# Nanobody mutations against a bacterial hemerythrin-like domain-containing protein

Target sequence: MAIVAWNEAFVTGVVTIDQQHRQLFDILNRLHDKSLNAHSDRTDLQASLDRLDQYARFHFTEEERLMEAGRYPDLELHRQSHERFRQKLAELKQLAEEGDLREAFAASLSFLLEFLVRHVQQEDRLYVPWVGRG

Starting nanobody (both chains numbered sequentially): QVQLVESGGGLVQPGRSLRLSCAASGYTGEILYMAWYRQAPGKQRELVASILINGGTNYADSVKGRFTISRDNGKNTVYLQMNSLKPEDTAVYYCNVNFGGYWGQGTQVTVSS

Structure prediction before any mutation:
């Protein structure tokens, strides 16, 4: 069962971006399953955060390329949002190494939830009319 | 601090209905996600239903068509309408907001003939 299901509220209409956003839902669902499992350990959380890091590097590069090619006027604000994500992810990785494990799971899930709702659903829609305008 | 208070549980016969409520207090941010989980004795806690701030809902297959989740954003309260209850629905039901690390005491639902 997916804890947050993909739905029309997340669709941008940019096929490659929608495919990448669907991957984020998989990362979230797997992280949530690990968080409910009493046997999950720091390695499980660290692996999820590493996958998220790899995803973000690829996904943000693709988004910024599309925004730049389309001359999206708020590209710099969007890049700042991506940088805040990277900073928060670094904090979560440190918490996963050194902090309370259950707190680290909860903080990671809350962060991804906010990213889905604030960034994916809302901010990523703003550049869509500019994609392909050249 | 964040407090979650579940209510509305009870002992009911199969086929009957219950309505669960959960009030969230002390939360300082926007509540983007609310959910009901349940845990039966000796089992892992499982997600039952969830609702996003945009209204999107999701349900476990075992409750789909029988349970309905709803939320009142003005009261930071989530509800679970549970119809056609089965013995398999027997569990302690917990709510959660934004995947936080805080859990209440839960509310017991017992479905027994």
């Amino acid at each position: 069962m997916a804890i947050v299901a993909w739905n029309e509220a997340f669709v941008t209409g940019v096929v490659t971006i929608d495919q990448q956003h669907r991957q984020l839902f998989d990362i979230l669902n797997r992280l949530h399953d690990k968080s409910l499992n009493a046997h999950s350990d720091r390695t499980d959380l660290q692996a999820s955060l590493d996958r998220l890091d790899q995803y973000a590097r690829f996904h943000f590069t693709e988004e910024e390329r599309l925004m730049e090619a389309g001359r999206y006027p708020d590209l710099e604000l969007h890049r700042q949002s991506h940088e805040r994500f990277r900073q928060k992810l670094a904090e979560l990785k440190q918490l996963a190494e050194e902090g309370d494990l259950r707190e680290a799971f909860a903080a990671s899930l809350s962060f991804l939830l906010e990213f889905l709702v604030r960034h994916v659903q809302q901010e990523d829609r703003l550049y869509v009319p500019w994609v392909g305008r050249g | 601090q964040v407090q979650l208070v579940e209510s509305g549980g009870g002992l009911v016969q199969p086929g009957r209905s219950l309505r669960l409520s959960c009030a969230a207090s002390g939360y300082t941010g926007e509540i983007l996600y609310m959910a009901w989980y349940r845990q039966a004795p000796g089992k892992q806690r499982e997600l039952v239903a969830s609702i996003l701030i945009n209204g999107g809902t999701n349900y476990a297959d075992s409750v789909k068509g029988r349970f309905t989740i709803s939320r009142d954003n003005g009261k930071n309260t989530v509800y679970l309408q549970m119809n056609s209850l089965k013995p398999e629905d027997t569990a302690v039901y917990y709510c959660n907001v934004n995947f936080g690390g805080y859990w209440g005491q839960g509310t017991q639902v017992t479905v027994s003939s």

None of these binders was made or assayed; all structures and binding effects are computed predictions.

## Design 1: N58Y

Binder N58, in CDR2, lay against target M1 and A5 and hydrogen-bonded to the backbone of A2. In terms of predicted binding, N58Y was neither a gain nor a loss relative to the starting nanobody, which remained the running best. The tyrosine touched only target A2, suggesting that the asparagine's hydrogen bond was dispensable.

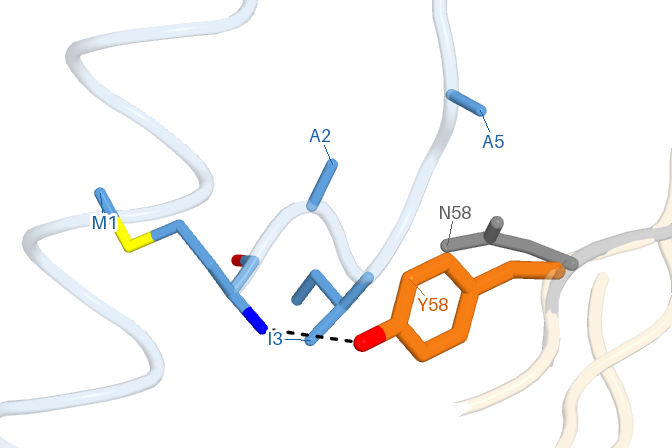
N58Y beside target M1, A2, I3 and A5, with the old side chain gray, the new one orange and target residues blue. These views use one predicted model apiece and draw its polar contacts as dashes; the text follows the consensus of the predictions, so the two can differ.

## Design 2: N54S, Y59L, N98Y and G101F

In CDR2, binder N54 hydrogen-bonded to target Q121, and Y59 grazed target M1. In CDR3, N98 touched target L113 and made a backbone hydrogen bond to S110, while G101 brushed target A106. According to the model, the combination likely diminished binding, and it was discarded.

Binder Y98 met target A106 and S110, and F101 met target E103 and A106, but S54 and L59 made little or no contact. Binder L32 lost target L113 and V117, and Y33 lost its hydrogen bond to target I3. These losses may have outweighed the new aromatic packing, although no single mutation could be blamed.

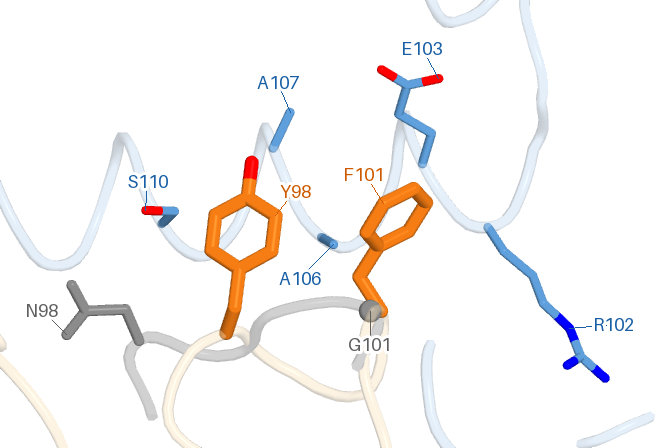
N98Y and G101F near target R102, E103, A106, A107 and S110, with the old binder laid onto the new pose.

## Design 3: N54G

This mutation removed the side chain of binder N54, which packed and hydrogen-bonded with target Q121. Predicted affinity stayed about level, and the running best was unchanged. The glycine made no lasting contact, so the bond to Q121 probably contributed little, as is common when water can satisfy the same polar groups.

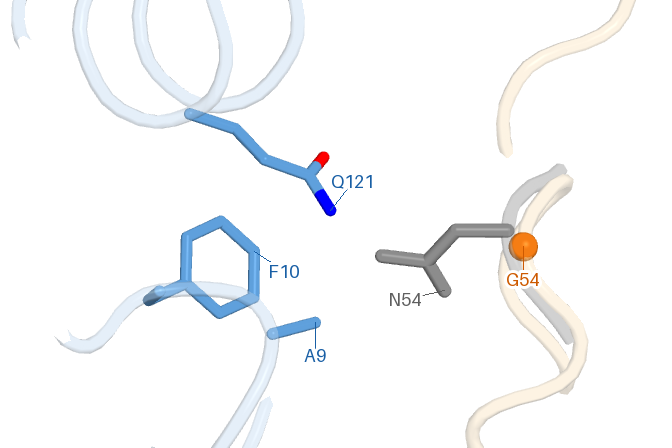
N54G with target A9, F10 and Q121.

## Design 4: F99Y

Binder F99, in CDR3, sat among target I3, H32, L109 and L113. The computed verdict on F99Y was that binding held steady, and it was not adopted. The tyrosine left this largely hydrophobic site and only skimmed target S110, E114 and R118. The contacts did not explain why so large a change cost so little.

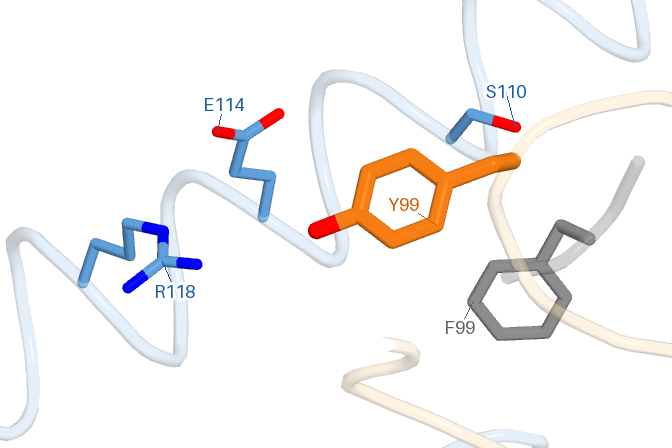
F99Y near target S110, E114 and R118, with the old binder laid onto the new pose.

## Design 5: L32I

Binder L32, in CDR1, rested on L113, E114 and V117 of a target helix. For modelled binding, L32I was a step backward, and leucine stayed. Isoleucine reached the same residues, but binder Y33, L52 and N58 lost target V4, F10 and A5, respectively. Branching closer to the backbone may have altered how the neighboring loops settled.

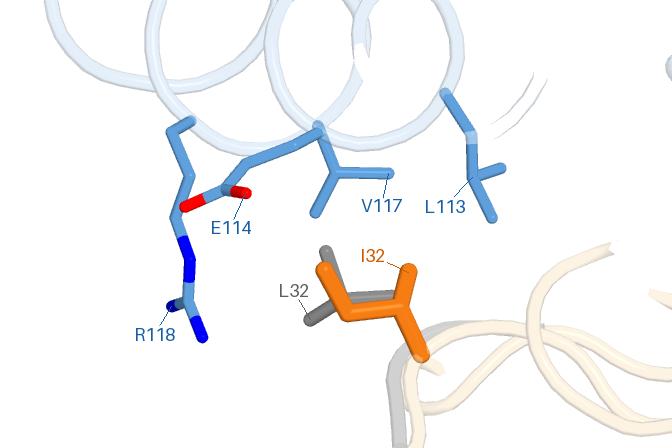
L32I against target L113, E114, V117 and R118.

## Design 6: L32V

Valine next replaced binder L32 at its contact with target L113, E114 and V117. The model indicated that this likely weakened binding, and it was dropped. The shorter side chain reached only L113. Both β-branched replacements had therefore fared worse, suggesting that this helical surface suited leucine's shape as well as its hydrophobicity.

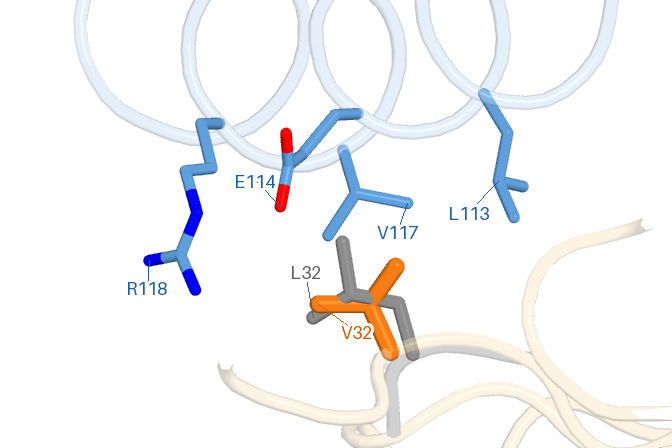
L32V against target L113, E114, V117 and R118.

## Design 7: Y33L, S50R, N98Y and G100D

Binder Y33 (CDR1) and S50 (CDR2) both hydrogen-bonded to the backbone of target I3, and Y33 also packed against I3, V4 and L113. Binder N98 engaged target S110 and L113, while G100 lay lightly against target A106 and S110. Predicted affinity fell sharply, and the set was rejected.

No reliable binding arrangement emerged, so new contacts could not be assigned. A long, charged arginine might be hard to fit where serine met the target backbone, but that effect was not isolated.

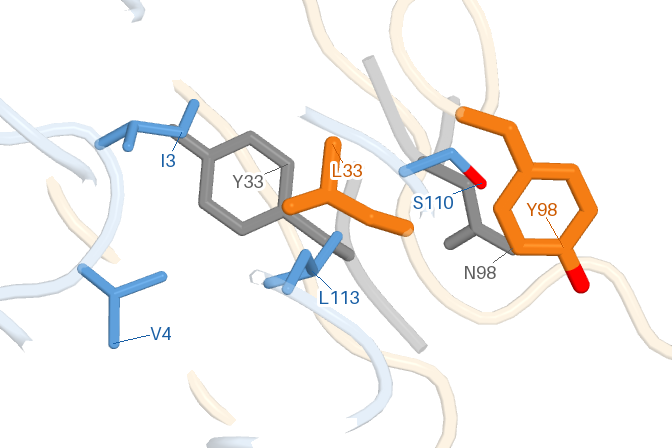
Y33L and N98Y with target I3, V4, S110 and L113.

## Design 8: Y33V, S50W, N58I and N98Y

Binder Y33, S50 and N58 all held the target's N-terminal segment, through hydrogen bonds to the backbone of I3 or A2, and N98 contacted target S110 and L113. Computed binding worsened greatly, leaving the running best in place.

The model again could not place the nanobody with confidence. Like design 7, this one combined a bulky residue at binder position 50 with N98Y and the loss of Y33, so crowding and lost backbone bonds were both plausible causes.

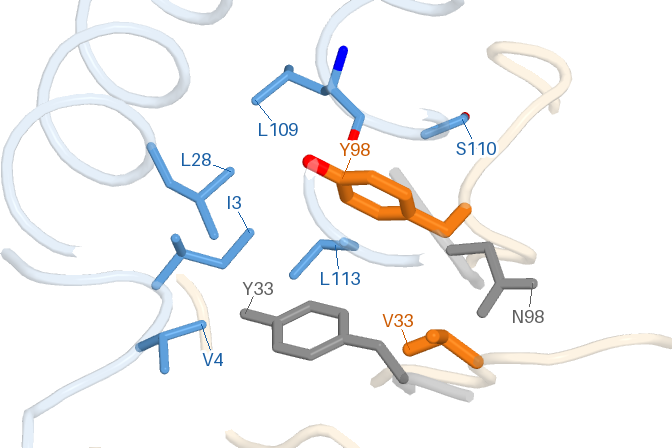
N98Y and Y33V with target I3, V4, L28, L109, S110 and L113.

## Design 9: E30Y

Binder E30, in CDR1, formed a salt bridge with target R118. In predicted binding, E30Y was a setback, and glutamate was retained. The tyrosine found no stable partner, and binder N54 also lost target Q121. The charge pairing probably helped secure this side of the interface in a way that a neutral ring could not.

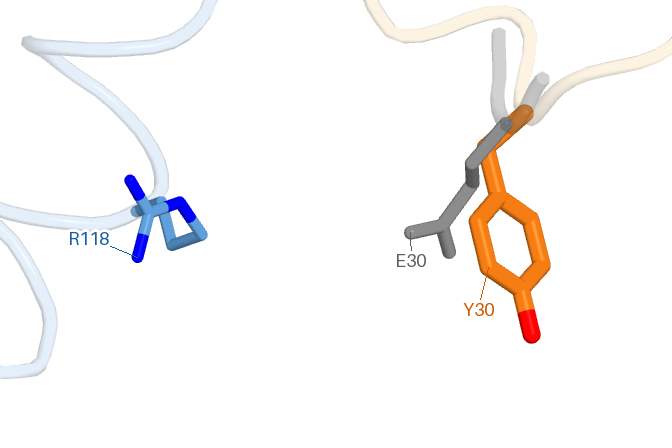
E30Y with target R118.

## Design 10: L52I

Binder L52, in CDR2, packed against target V4 and F10. By the model's account, L52I likely enhanced binding, and it became the running best.

Isoleucine kept target V4 and exchanged F10 for L113, perhaps fitting better between the N-terminal segment and the helix. Other changes were mixed. Binder F99 gained target A106, but L32 moved from target L113 and V117 to S110, Y33 lost its bond to target I3, and E30 approached the like-charged target E114. The contacts thus explained the gain only in part.

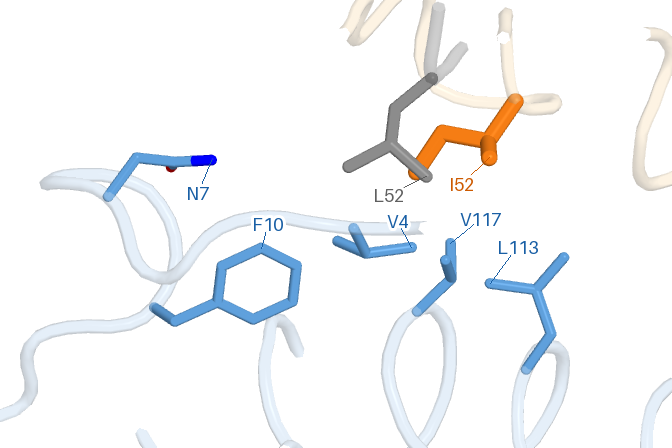
L52I among target V4, N7, F10, L113 and V117.

## Design 11: G100S

In the L52I background, binder G100 made only glancing contact with target A106. Predicted affinity rose with G100S, and the double mutant became the running best.

Serine touched A106 just as lightly. However, binder L32 regained target L113 and V117, Y33 recovered its bond to target I3, and E30 moved away from target E114, although N54 lost a hydrogen bond to target Q121. Replacing a flexible glycine may have steadied CDR3 and helped indirectly.

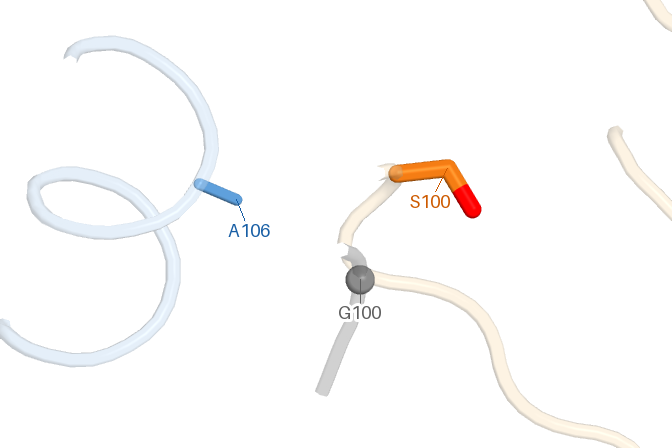
G100S beside target A106.

## Design 12: Y33L, I53F, N54Y and N58Y

Binder Y33 and N58 held the target's N-terminal segment, I53 touched target V117, and N54 made a backbone hydrogen bond to target Q121. The computed verdict was much poorer binding, and none of the mutations was kept.

The nanobody shifted on the target. Binder Y58 moved to target V117 and R118, Y54 met target L109 and S110, L33 kept only target L113, and F53 had no steady contact. Because N58Y alone had been tolerated earlier, the combined bulk of three new aromatic rings in CDR2 may have displaced the loop.

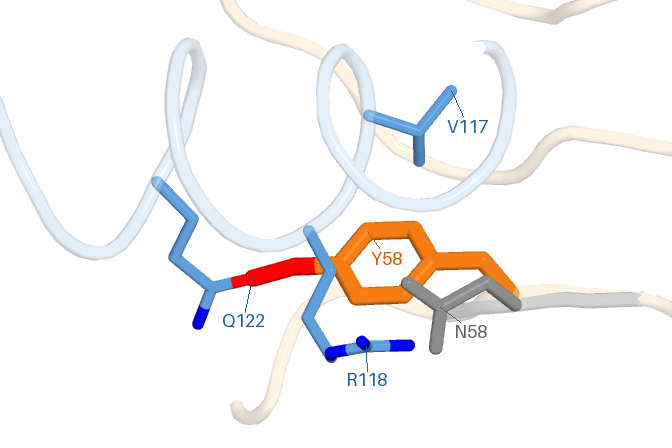
N58Y near target V117, R118 and Q122, with the old binder laid onto the new pose.

## Design 13: F99A

This mutation removed the ring of binder F99 from among target I3, H32, L109 and L113. Modelled binding was neither better nor worse than for the running best, which was retained. Alanine still touched target L109 and made a backbone hydrogen bond to S110, possibly offsetting some lost packing. Together with F99Y, this suggested that the ring mattered less than its contacts implied.

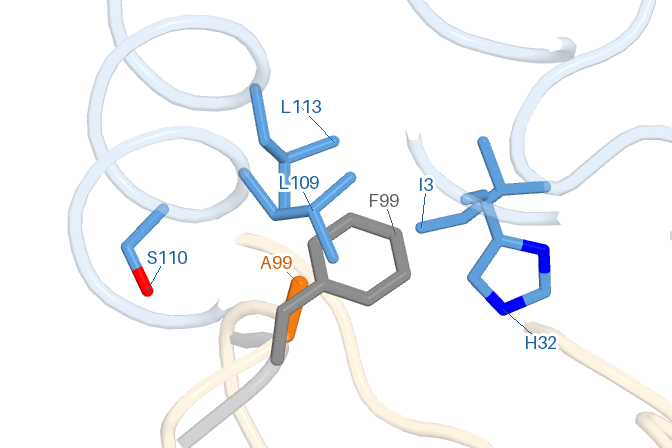
F99A with target I3, H32, L109, S110 and L113.

## Design 14: Y33V

Binder Y33 spanned target I3, V4 and L113 and hydrogen-bonded to the I3 backbone. The model suggested that Y33V reduced binding, and it was set aside. Valine kept I3 and L113 but lost V4 and the hydrogen bond, while binder I52 and I53 lost target V117. It was probably too short to fill this hydrophobic space.

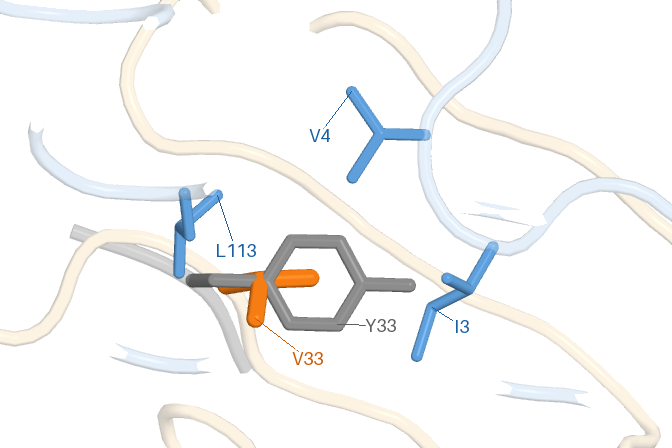
Y33V with target I3, V4 and L113.

## Design 15: N58Y, N98T, F99L and G101E

Binder N58 contacted target M1, A2 and A5. In CDR3, N98 engaged target S110 and L113, F99 lay among target I3, H32, L109 and L113, and G101 grazed target A106. Predicted affinity dropped steeply, and the running best stood.

Binder Y58 touched target A2 and I3, T98 kept the bond to target S110 but lost L113, and L99 lost target H32. Binder E101 hydrogen-bonded to the backbone of target E103 but lay close to target D100. Repulsion in this acidic neighborhood was a plausible contributor, though G101E was never tried alone.

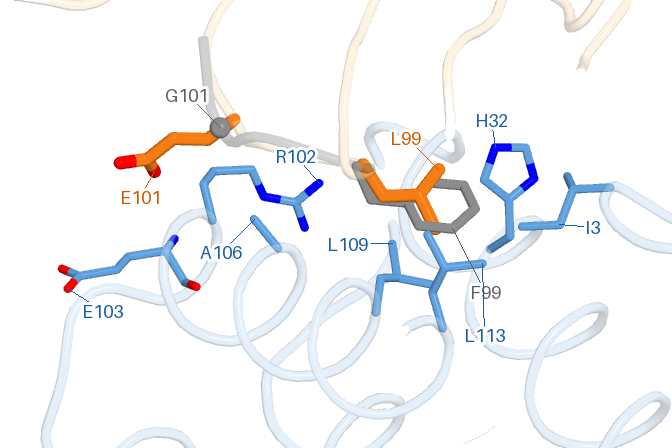
F99L and G101E with target I3, H32, R102, E103, A106, L109 and L113.

## Design 16: Y33L, M34N, N58M and G101F

Binder Y33 contacted target I3, V4 and L113, and N58 contacted target M1, A2 and A5. Binder G101 just reached target A106, and M34 had no steady target contact. Computed binding improved, and this design became the running best.

Binder L33 covered I3, V4 and L113 without tyrosine's hydrogen bond, succeeding in reach where valine had fallen short. Binder M58 lay on target A2 and A5, F101 spread over target R102, E103 and A106, and N34 stayed off the target. Framework Q44 gained a hydrogen bond to the backbone of target A38. Broader packing may have outweighed the lost polar bonds, but no mutation could be credited alone, and Y33L and G101F had each appeared in poorer combinations.

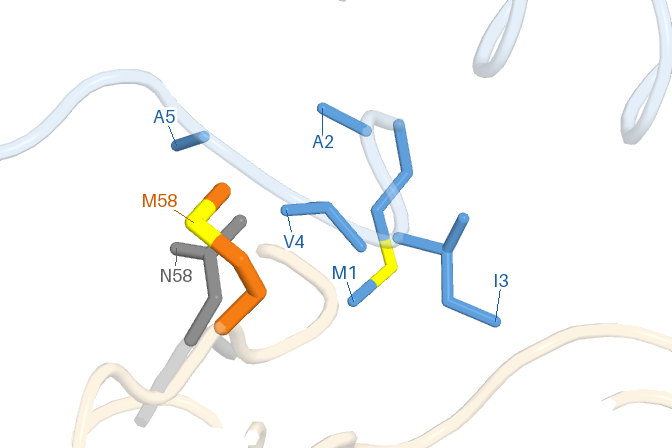
N58M along target M1, A2, I3, V4 and A5.

## What the predictions favor

The best design overall was design 16, carrying Y33L, M34N, L52I, N58M, G100S and G101F. It was predicted to bind far better than the starting nanobody, with a confidently modelled interface.

Final sequence: QVQLVESGGGLVQPGRSLRLSCAASGYTGEILLNAWYRQAPGKQRELVASIIINGGTMYADSVKGRFTISRDNGKNTVYLQMNSLKPEDTAVYYCNVNFSFYWGQGTQVTVSS

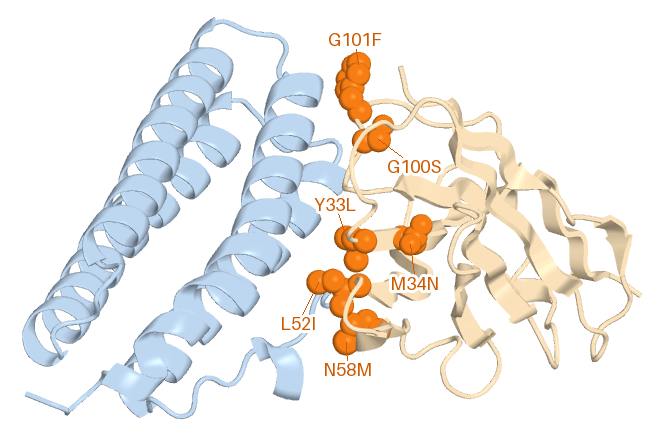
The final complex, with the target pale blue, the binder pale orange and side chains differing from the start as orange spheres.

The predictions favored hydrophobic coverage of target I3 and V4 and the helix bearing L113 and V117. This came from leucine at binder position 32, isoleucine at 52, and tyrosine or, in the final combination, leucine at 33. Binder E30 supplied the charge partner for target R118, and the small S50 bonded to the target I3 backbone. Framework Y37, Q44 and L47, never varied, added contacts around target H32, L36 to A38 and the N-terminus.

In CDR3, serine was preferred to glycine at binder position 100, and F101 suited the surface around target A106 in the final combination. Binder positions 54, 58 and 99 tolerated the single mutations tried. The predictions argued against β-branched residues at binder position 32, valine at 33 and loss of the acid at 30. Less certainly, since these appeared only in combinations, they disfavored bulk at 50, tyrosine at 98, several added aromatics in CDR2 and a negative charge at 101.